# Minibinder design against a putative adenylate kinase

The target is a putative adenylate kinase from a Euryarchaeota archaeon.

Target sequence: MMRIGLTGTPGVGKTAVASILSDRFTVIKIVDLAAEKGYLGPIDDEFGAKEIDIESLASTLEKEWHEPPDNTTVIEGHLSHYLPCDLVIVLRCAPDILRSRLNQRGYPEWKINDNVEWELLGGPWNEIGSDHVPWIEFDTTGSRPEEICDMIQKSLDSELEGTESSSVLDWAEDIGGS

Starting binder sequence: RDKEIELFKQLFALRGKIKEMAKEGLTSEEMIAAEKDKFEDFYRKVEELETEKQKKRFIKKMNYLLNKYSKDGKKLN

Backbone model:
Amino acid sequence: MMRIGLTGTPGVGKTAVASILSDRFTVIKIVDLAAEKGYLGPIDDEFGAKEIDIESLASTLEKEWHEPPDNTTVIEGHLSHYLPCDLVIVLRCAPDILRSRLNQRGYPEWKINDNVEWELLGGPWNEIGSDHVPWIEFDTTGSRPEEICDMIQKSLDSELEGTESSSVLDWAEDIGGS
Amino acid sequence: RDKEIELFKQLFALRGKIKEMAKEGLTSEEMIAAEKDKFEDFYRKVEELETEKQKKRFIKKMNYLLNKYSKDGKKLN
Repeated sequence: MMRIGLTGTPGVGKTAVASILSDRFTVIKIVDLAAEKGYLGPIDDEFGAKEIDIESLASTLEKEWHEPPDNTTVIEGHLSHYLPCDLVIVLRCAPDILRSRLNQRGYPEWKINDNVEWELLGGPWNEIGSDHVPWIEFDTTGSRPEEICDMIQKSLDSELEGTESSSVLDWAEDIGGS
Repeated sequence: RDKEIELFKQLFALRGKIKEMAKEGLTSEEMIAAEKDKFEDFYRKVEELETEKQKKRFIKKMNYLLNKYSKDGKKLN
């Protein structure tokens, strides 16, 4: 039994994957965990997203998470890789598909561009620490959420045997506006 | 894996510097000169990558940042 951070650039498909994983695992959204612990701040951006005091949340959880959970628990959110989990799963998505998904959410173009640029530049891998737990990644570009969940389950069942690659996903192109 | 992650971190750090310099209206050349050691280290580490495909992709990412934010790149957009 372990705690897993499910992270990735906004729009990569975390919510869809988490929804399917909730059939087998306890799934908690990081914003709900932050609210429970008192680390969810006021609404701070033009789309009403609340900021998380991620450093305080991580510090508090470091002190509280001494025992394995009763069931494997997935913390879903683009900041979940900051939490003291046992494993980090990074979802990745090709920039052109990511742009399309973010556009369907009604994000303004500047916010779409920022997230696509973040993904082009390695996404959450930029924030991996020097003494980190295992991080594995999955490409959601051409796969349905069910297929991603099957791949995640296989990796967990094999205790991550053969699931790390010699390189991280490196997107070939970002056309910006297209 | 570790080489690519280090290059992504360098790219993101330089993105921050490039965006700061964009507020001052610098050209690509002026930006590179202002952070010469960091740009040189980036390109040197790119040459340590295993394949030409990887090298081209990282160079393309740096060119994207410079074209997007520099004075001379903005004229092309």

All structures and changes in binding described here are computed predictions, not measurements.

## The binder's N-terminus

Step 1 is R1W. The binder's R1 lies against the target's W125 and S166, forms a salt bridge with E164 and shares a backbone hydrogen bond with S166. Against the starting design, R1W is predicted to leave a far poorer binder. No reliable complex emerges, perhaps because a rigid, uncharged ring fits badly where a flexible cation lay. The starting design remains the current lead.

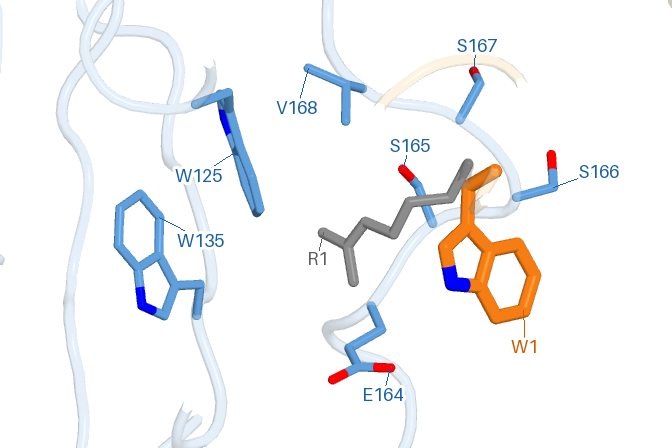
R1W near the target's W125 and E164 to V168, with the old side chain gray, the new one orange and target residues blue. In every panel, a dashed line is a polar contact in that particular model; the discussion ignores those that don't recur across predictions.

Step 2 is E4L, in helix 1, where the binder's E4 rests on the target's S167 and hydrogen-bonds to the V168 backbone. Set against the current lead, the variant's predicted binding is about the same, and it is not kept. Leucine only grazes those residues, and binder R1 loses its backbone hydrogen bond, while binder K9 gains contact with target I128. The acid at position 4 appears dispensable.

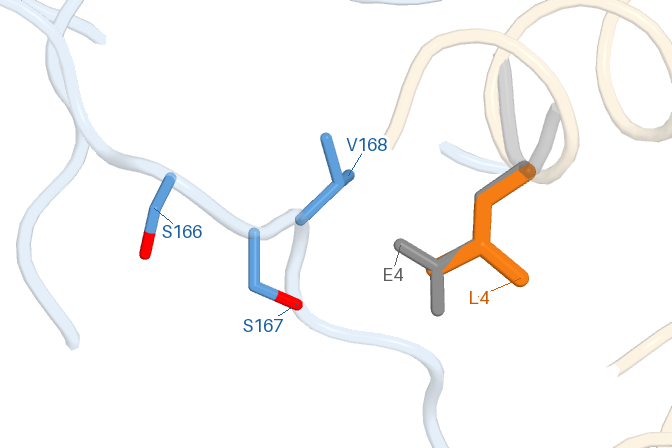
E4L beside the target's S166, S167 and V168.

## Hydrophobic patches at target L121 and W125

Step 3 is L65R, in helix 4, replacing a binder leucine that sits against the target's L121. In predicted binding, the variant is severely impaired, has no dependable pose and is dropped. A charged group is probably costly to bury against this hydrocarbon side chain.

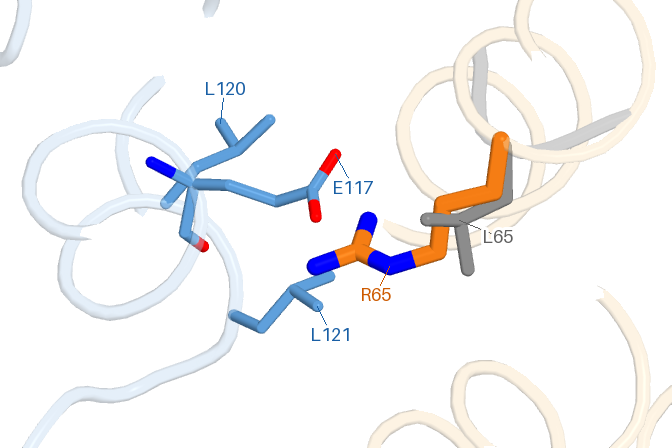
L65R laid onto the earlier design's pose, by the target's E117, L120 and L121.

Step 4 is L11V+K61Q. The binder's L11, in helix 1, touches target L121, while its K61, in helix 4, lies along L120 and L121 and forms a salt bridge with D170. The model says the pair greatly weakens the interface, so neither mutation is kept. No convincing pose remains. Valine has less reach and glutamine lacks the positive charge, but this step cannot separate their effects.

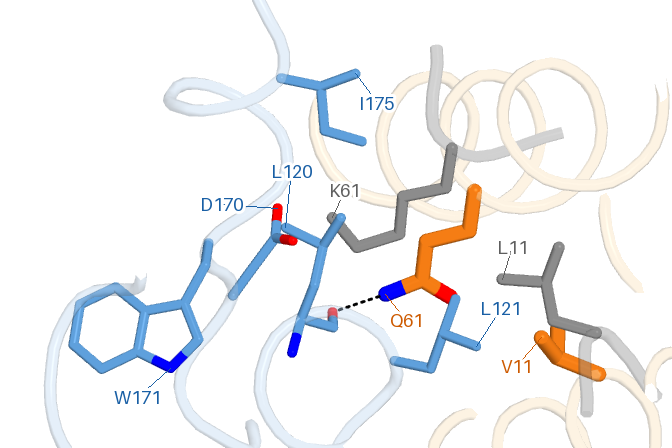
L11V+K61Q with the target's L120, L121 and D170.

Step 5 is I5R, in helix 1, where the binder's isoleucine nestles against the target's W125 and V168. The binder with I5R is a far weaker predicted hit than the current lead and is discarded. Its placement is uncertain, and the likely problem is a long, charged side chain in a snug nonpolar site.

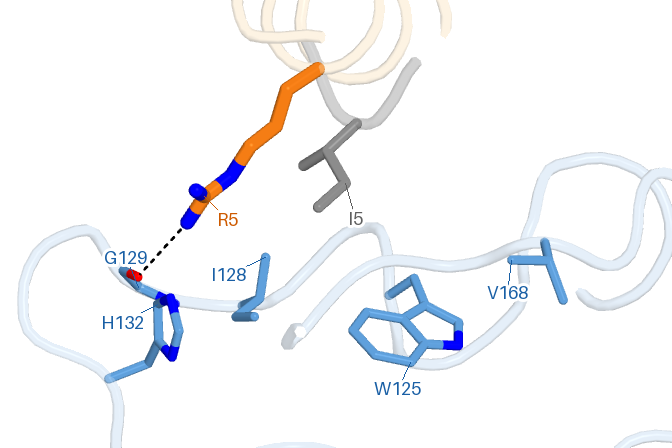
I5R among the target's W125, I128 and V168.

## Contacts along target E164 to V168

Step 6 is R1K, replacing the binder arginine that contacts the target's W125, S166 and E164. Once R1K is introduced, the predicted interaction strengthens, and this variant becomes the current lead. Lysine keeps the W125 and S166 contacts, including the backbone hydrogen bond, and also lies against S167 and V168. The E164 salt bridge goes, as does binder F12's contact with target N126. A slimmer cation may fit this stretch more closely, which seems to outweigh the lost ion pair.

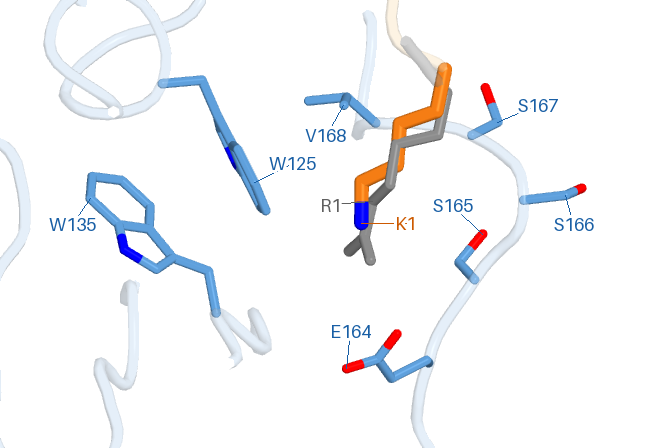
R1K beside the target's W125 and E164 to V168.

Step 7 is I5F, at the binder isoleucine that touches target W125 and V168. Against the current lead, I5F is predicted to leave a much poorer binder, and it is rejected. The model finds no trustworthy pose. Since arginine also fares badly here, the site probably needs a compact shape as well as nonpolar character.

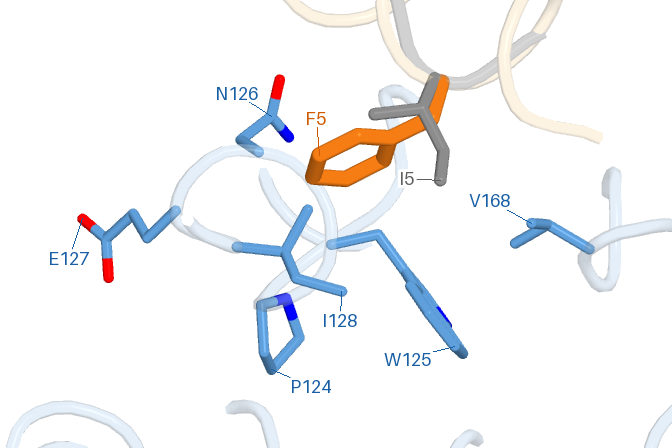
I5F laid onto the earlier design's pose, near the target's W125, I128 and V168.

## Target L121 and the acidic D170 to E173 stretch

Step 8 is L11V alone, shortening a binder side chain that meets target L121. Compared with the current lead, its computed binding is inferior, so L11 stays. Valine still touches L121, but other contacts shift. Binder K1 loses target S167, and K9 gives up its hydrogen bond to N126 while gaining I128. Binder F12 regains N126, R57 pairs with E173, and E4 moves away from the like-charged D170. These mixed changes offer no clear explanation.

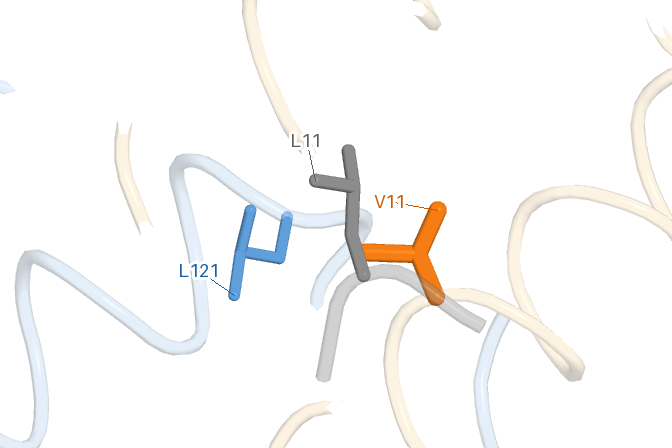
L11V next to the target's L121.

Step 9 is R57N, in helix 4. The binder's R57 rests on the target's D170 and A172 and hydrogen-bonds to the D170 backbone. Binding is predicted to improve, and the current lead becomes R1K+R57N. Asparagine touches both residues without that hydrogen bond. Nearby, binder K53 forms a salt bridge with target E173, K60 hydrogen-bonds to the A172 backbone, and K61 reaches A172. Binder E4 also no longer sits close to D170. The shorter side chain may let the neighbouring lysines approach this acidic stretch.

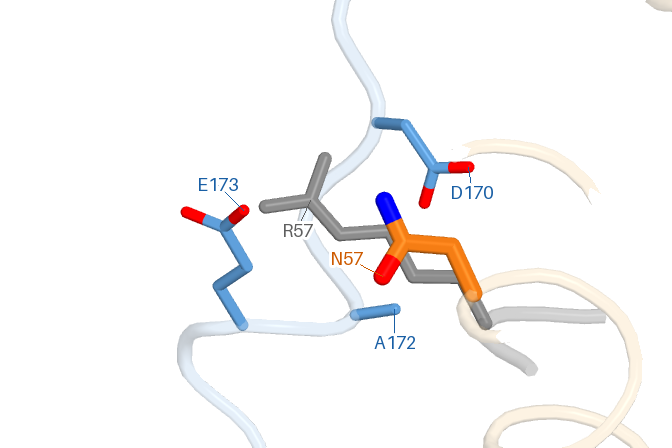
R57N with the target's D170, A172 and E173.

Step 10 is L11Y+K61P. The binder's L11 touches target L121, and its K61 contacts L120, L121 and A172 while pairing with D170. According to the model, these mutations sharply weaken the interface, and both are dropped. The binder docks differently, with Y11 still on L121 and P61 against W118, L121 and N126. Proline removes the salt bridge and tends to disrupt helices, while tyrosine adds bulk, so either could contribute.

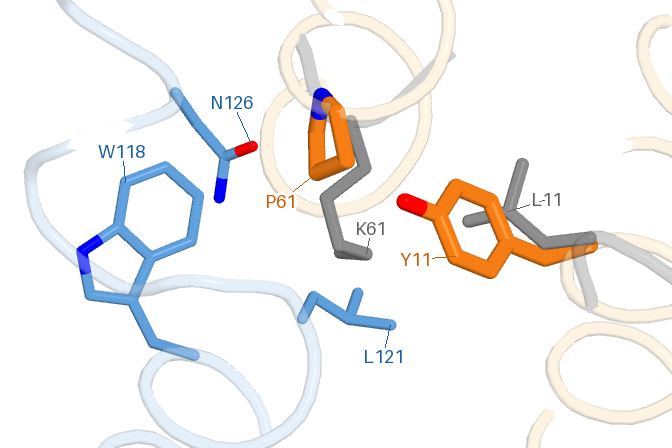
L11Y+K61P with the old binder laid onto the new pose, near the target's W118, L121 and N126.

Step 11 is F8W+K61M. The binder's F8, in helix 1, sits against target L121, G122, V168 and D170, and its K61 spans L120, L121 and A172 and pairs with D170. This binder is a far weaker predicted hit than the current lead and is set aside. It has no credible pose. Tryptophan may crowd the site, and methionine resembles lysine's stem but lacks its charge. Neither can be blamed individually.

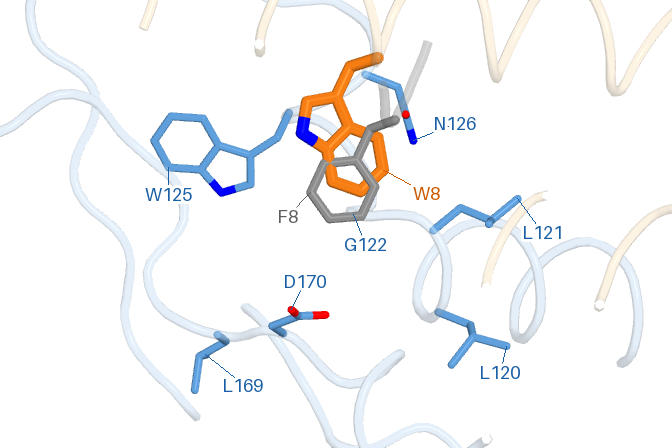
F8W from the F8W+K61M variant, among the target's L121, G122, W125 and D170.

Step 12 is L11V, now on the R1K+R57N background, at the binder leucine that touches target L121. With valine in place, the modelled interaction persists about unaltered, and the current lead stays. V11 only brushes L121, and binder K60 loses its hydrogen bond to target A172. The cost of valine thus seems to depend on context. Neither solo test approaches the large loss in step 4, which points to K61Q or the combination.

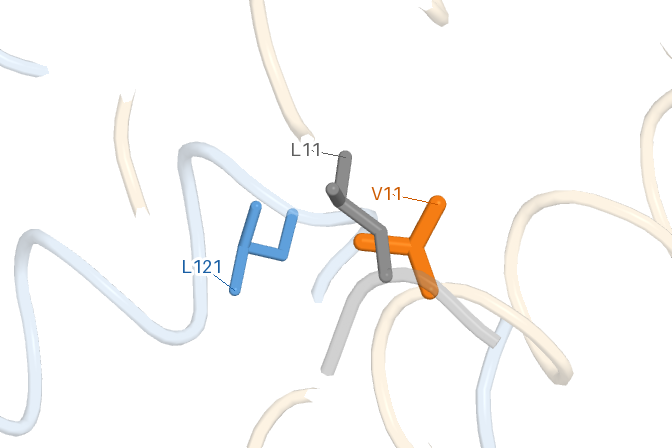
L11V on the R1K+R57N background, beside the target's L121.

## The interface margins and helix 1

Step 13 is N67Q, at a helix 4 position with no lasting target contact. Against the current lead, N67Q is predicted to leave the binder essentially unchanged, and it is not adopted. Glutamine makes no stable contact either, as might be expected for a conservative swap outside the interface.

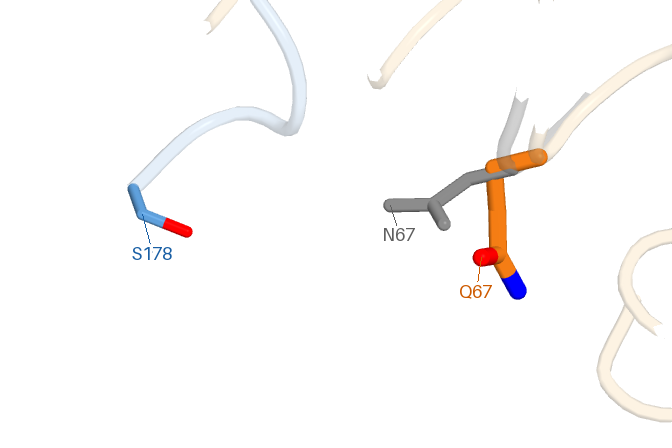
N67Q with the target's S178.

Step 14 is E4S, replacing the binder glutamate that meets the target's S167 and the V168 backbone. Set against the current lead, the variant is computed to bind less well, so E4 stays. Serine has no persistent hold on the target, binder K1 stops packing against S166, and K60 loses its hydrogen bond to A172. Because leucine was tolerated earlier, reach may matter more than charge here.

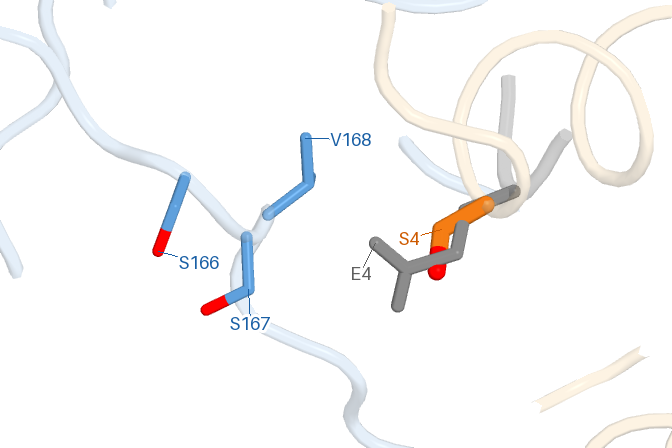
E4S beside the target's S166, S167 and V168.

Step 15 is F8I+A33E. The binder's F8 contacts target L121, G122, V168 and D170, whereas its A33, in helix 2, has no regular target contact. Predicted binding is improved, and both mutations join the current lead. I8 keeps G122 and trades the other partners for W125 and N126, while E33 stays clear of the target. Binder I5 loses V168, and R15 loses L121 and a salt bridge with D114. A smaller, branched residue may seat helix 1 better by W125, but neither mutation is tested alone, so the credit cannot be assigned.

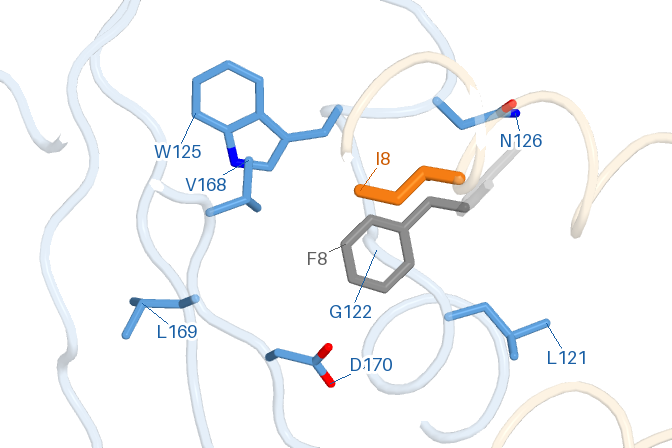
F8I from the F8I+A33E variant, among the target's L121, G122, W125 and N126.

## What the target favors

The best design overall is R1K+F8I+A33E+R57N. It is predicted to bind far better than the starting design, with a confidently modelled interface.

Final binder sequence: KDKEIELIKQLFALRGKIKEMAKEGLTSEEMIEAEKDKFEDFYRKVEELETEKQKKNFIKKMNYLLNKYSKDGKKLN

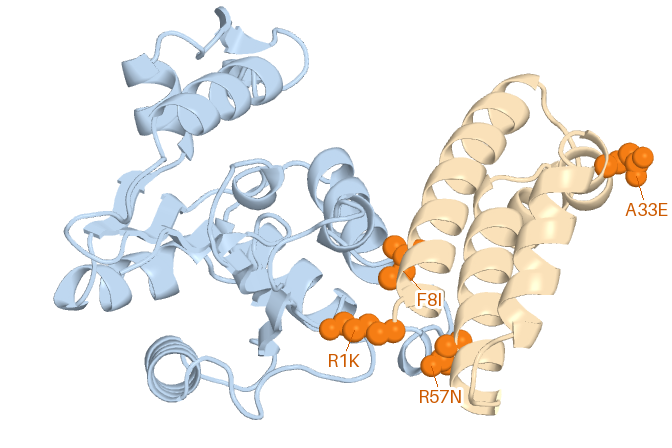
The final complex, with the target pale blue, the binder pale orange and side chains that differ from the start as orange spheres.

The predictions favor a nonpolar centre, with binder L11, F12 and L65 on target L121, and compact I5 and I8 on W125. They favor avoiding arginine at binder positions 5 and 65 and an aromatic ring at position 5. Isoleucine at position 8 has support only alongside A33E.

Along the target's S165 to V168 loop, they favor a slim, flexible lysine at binder position 1 over arginine and especially tryptophan. Position 4 appears to need more reach than serine offers.

At the target's D170 to E173 stretch, they favor a short asparagine at binder position 57, flanked by K53, K60 and K61. Keeping K61 paired with D170 looks prudent, since every variant replacing it fares far worse, although each carries a second mutation. Finally, binder R15, K68, Y64 and Y69 surround target E117 with positive charges and hydrogen-bond donors, an arrangement present from the start that no step tests.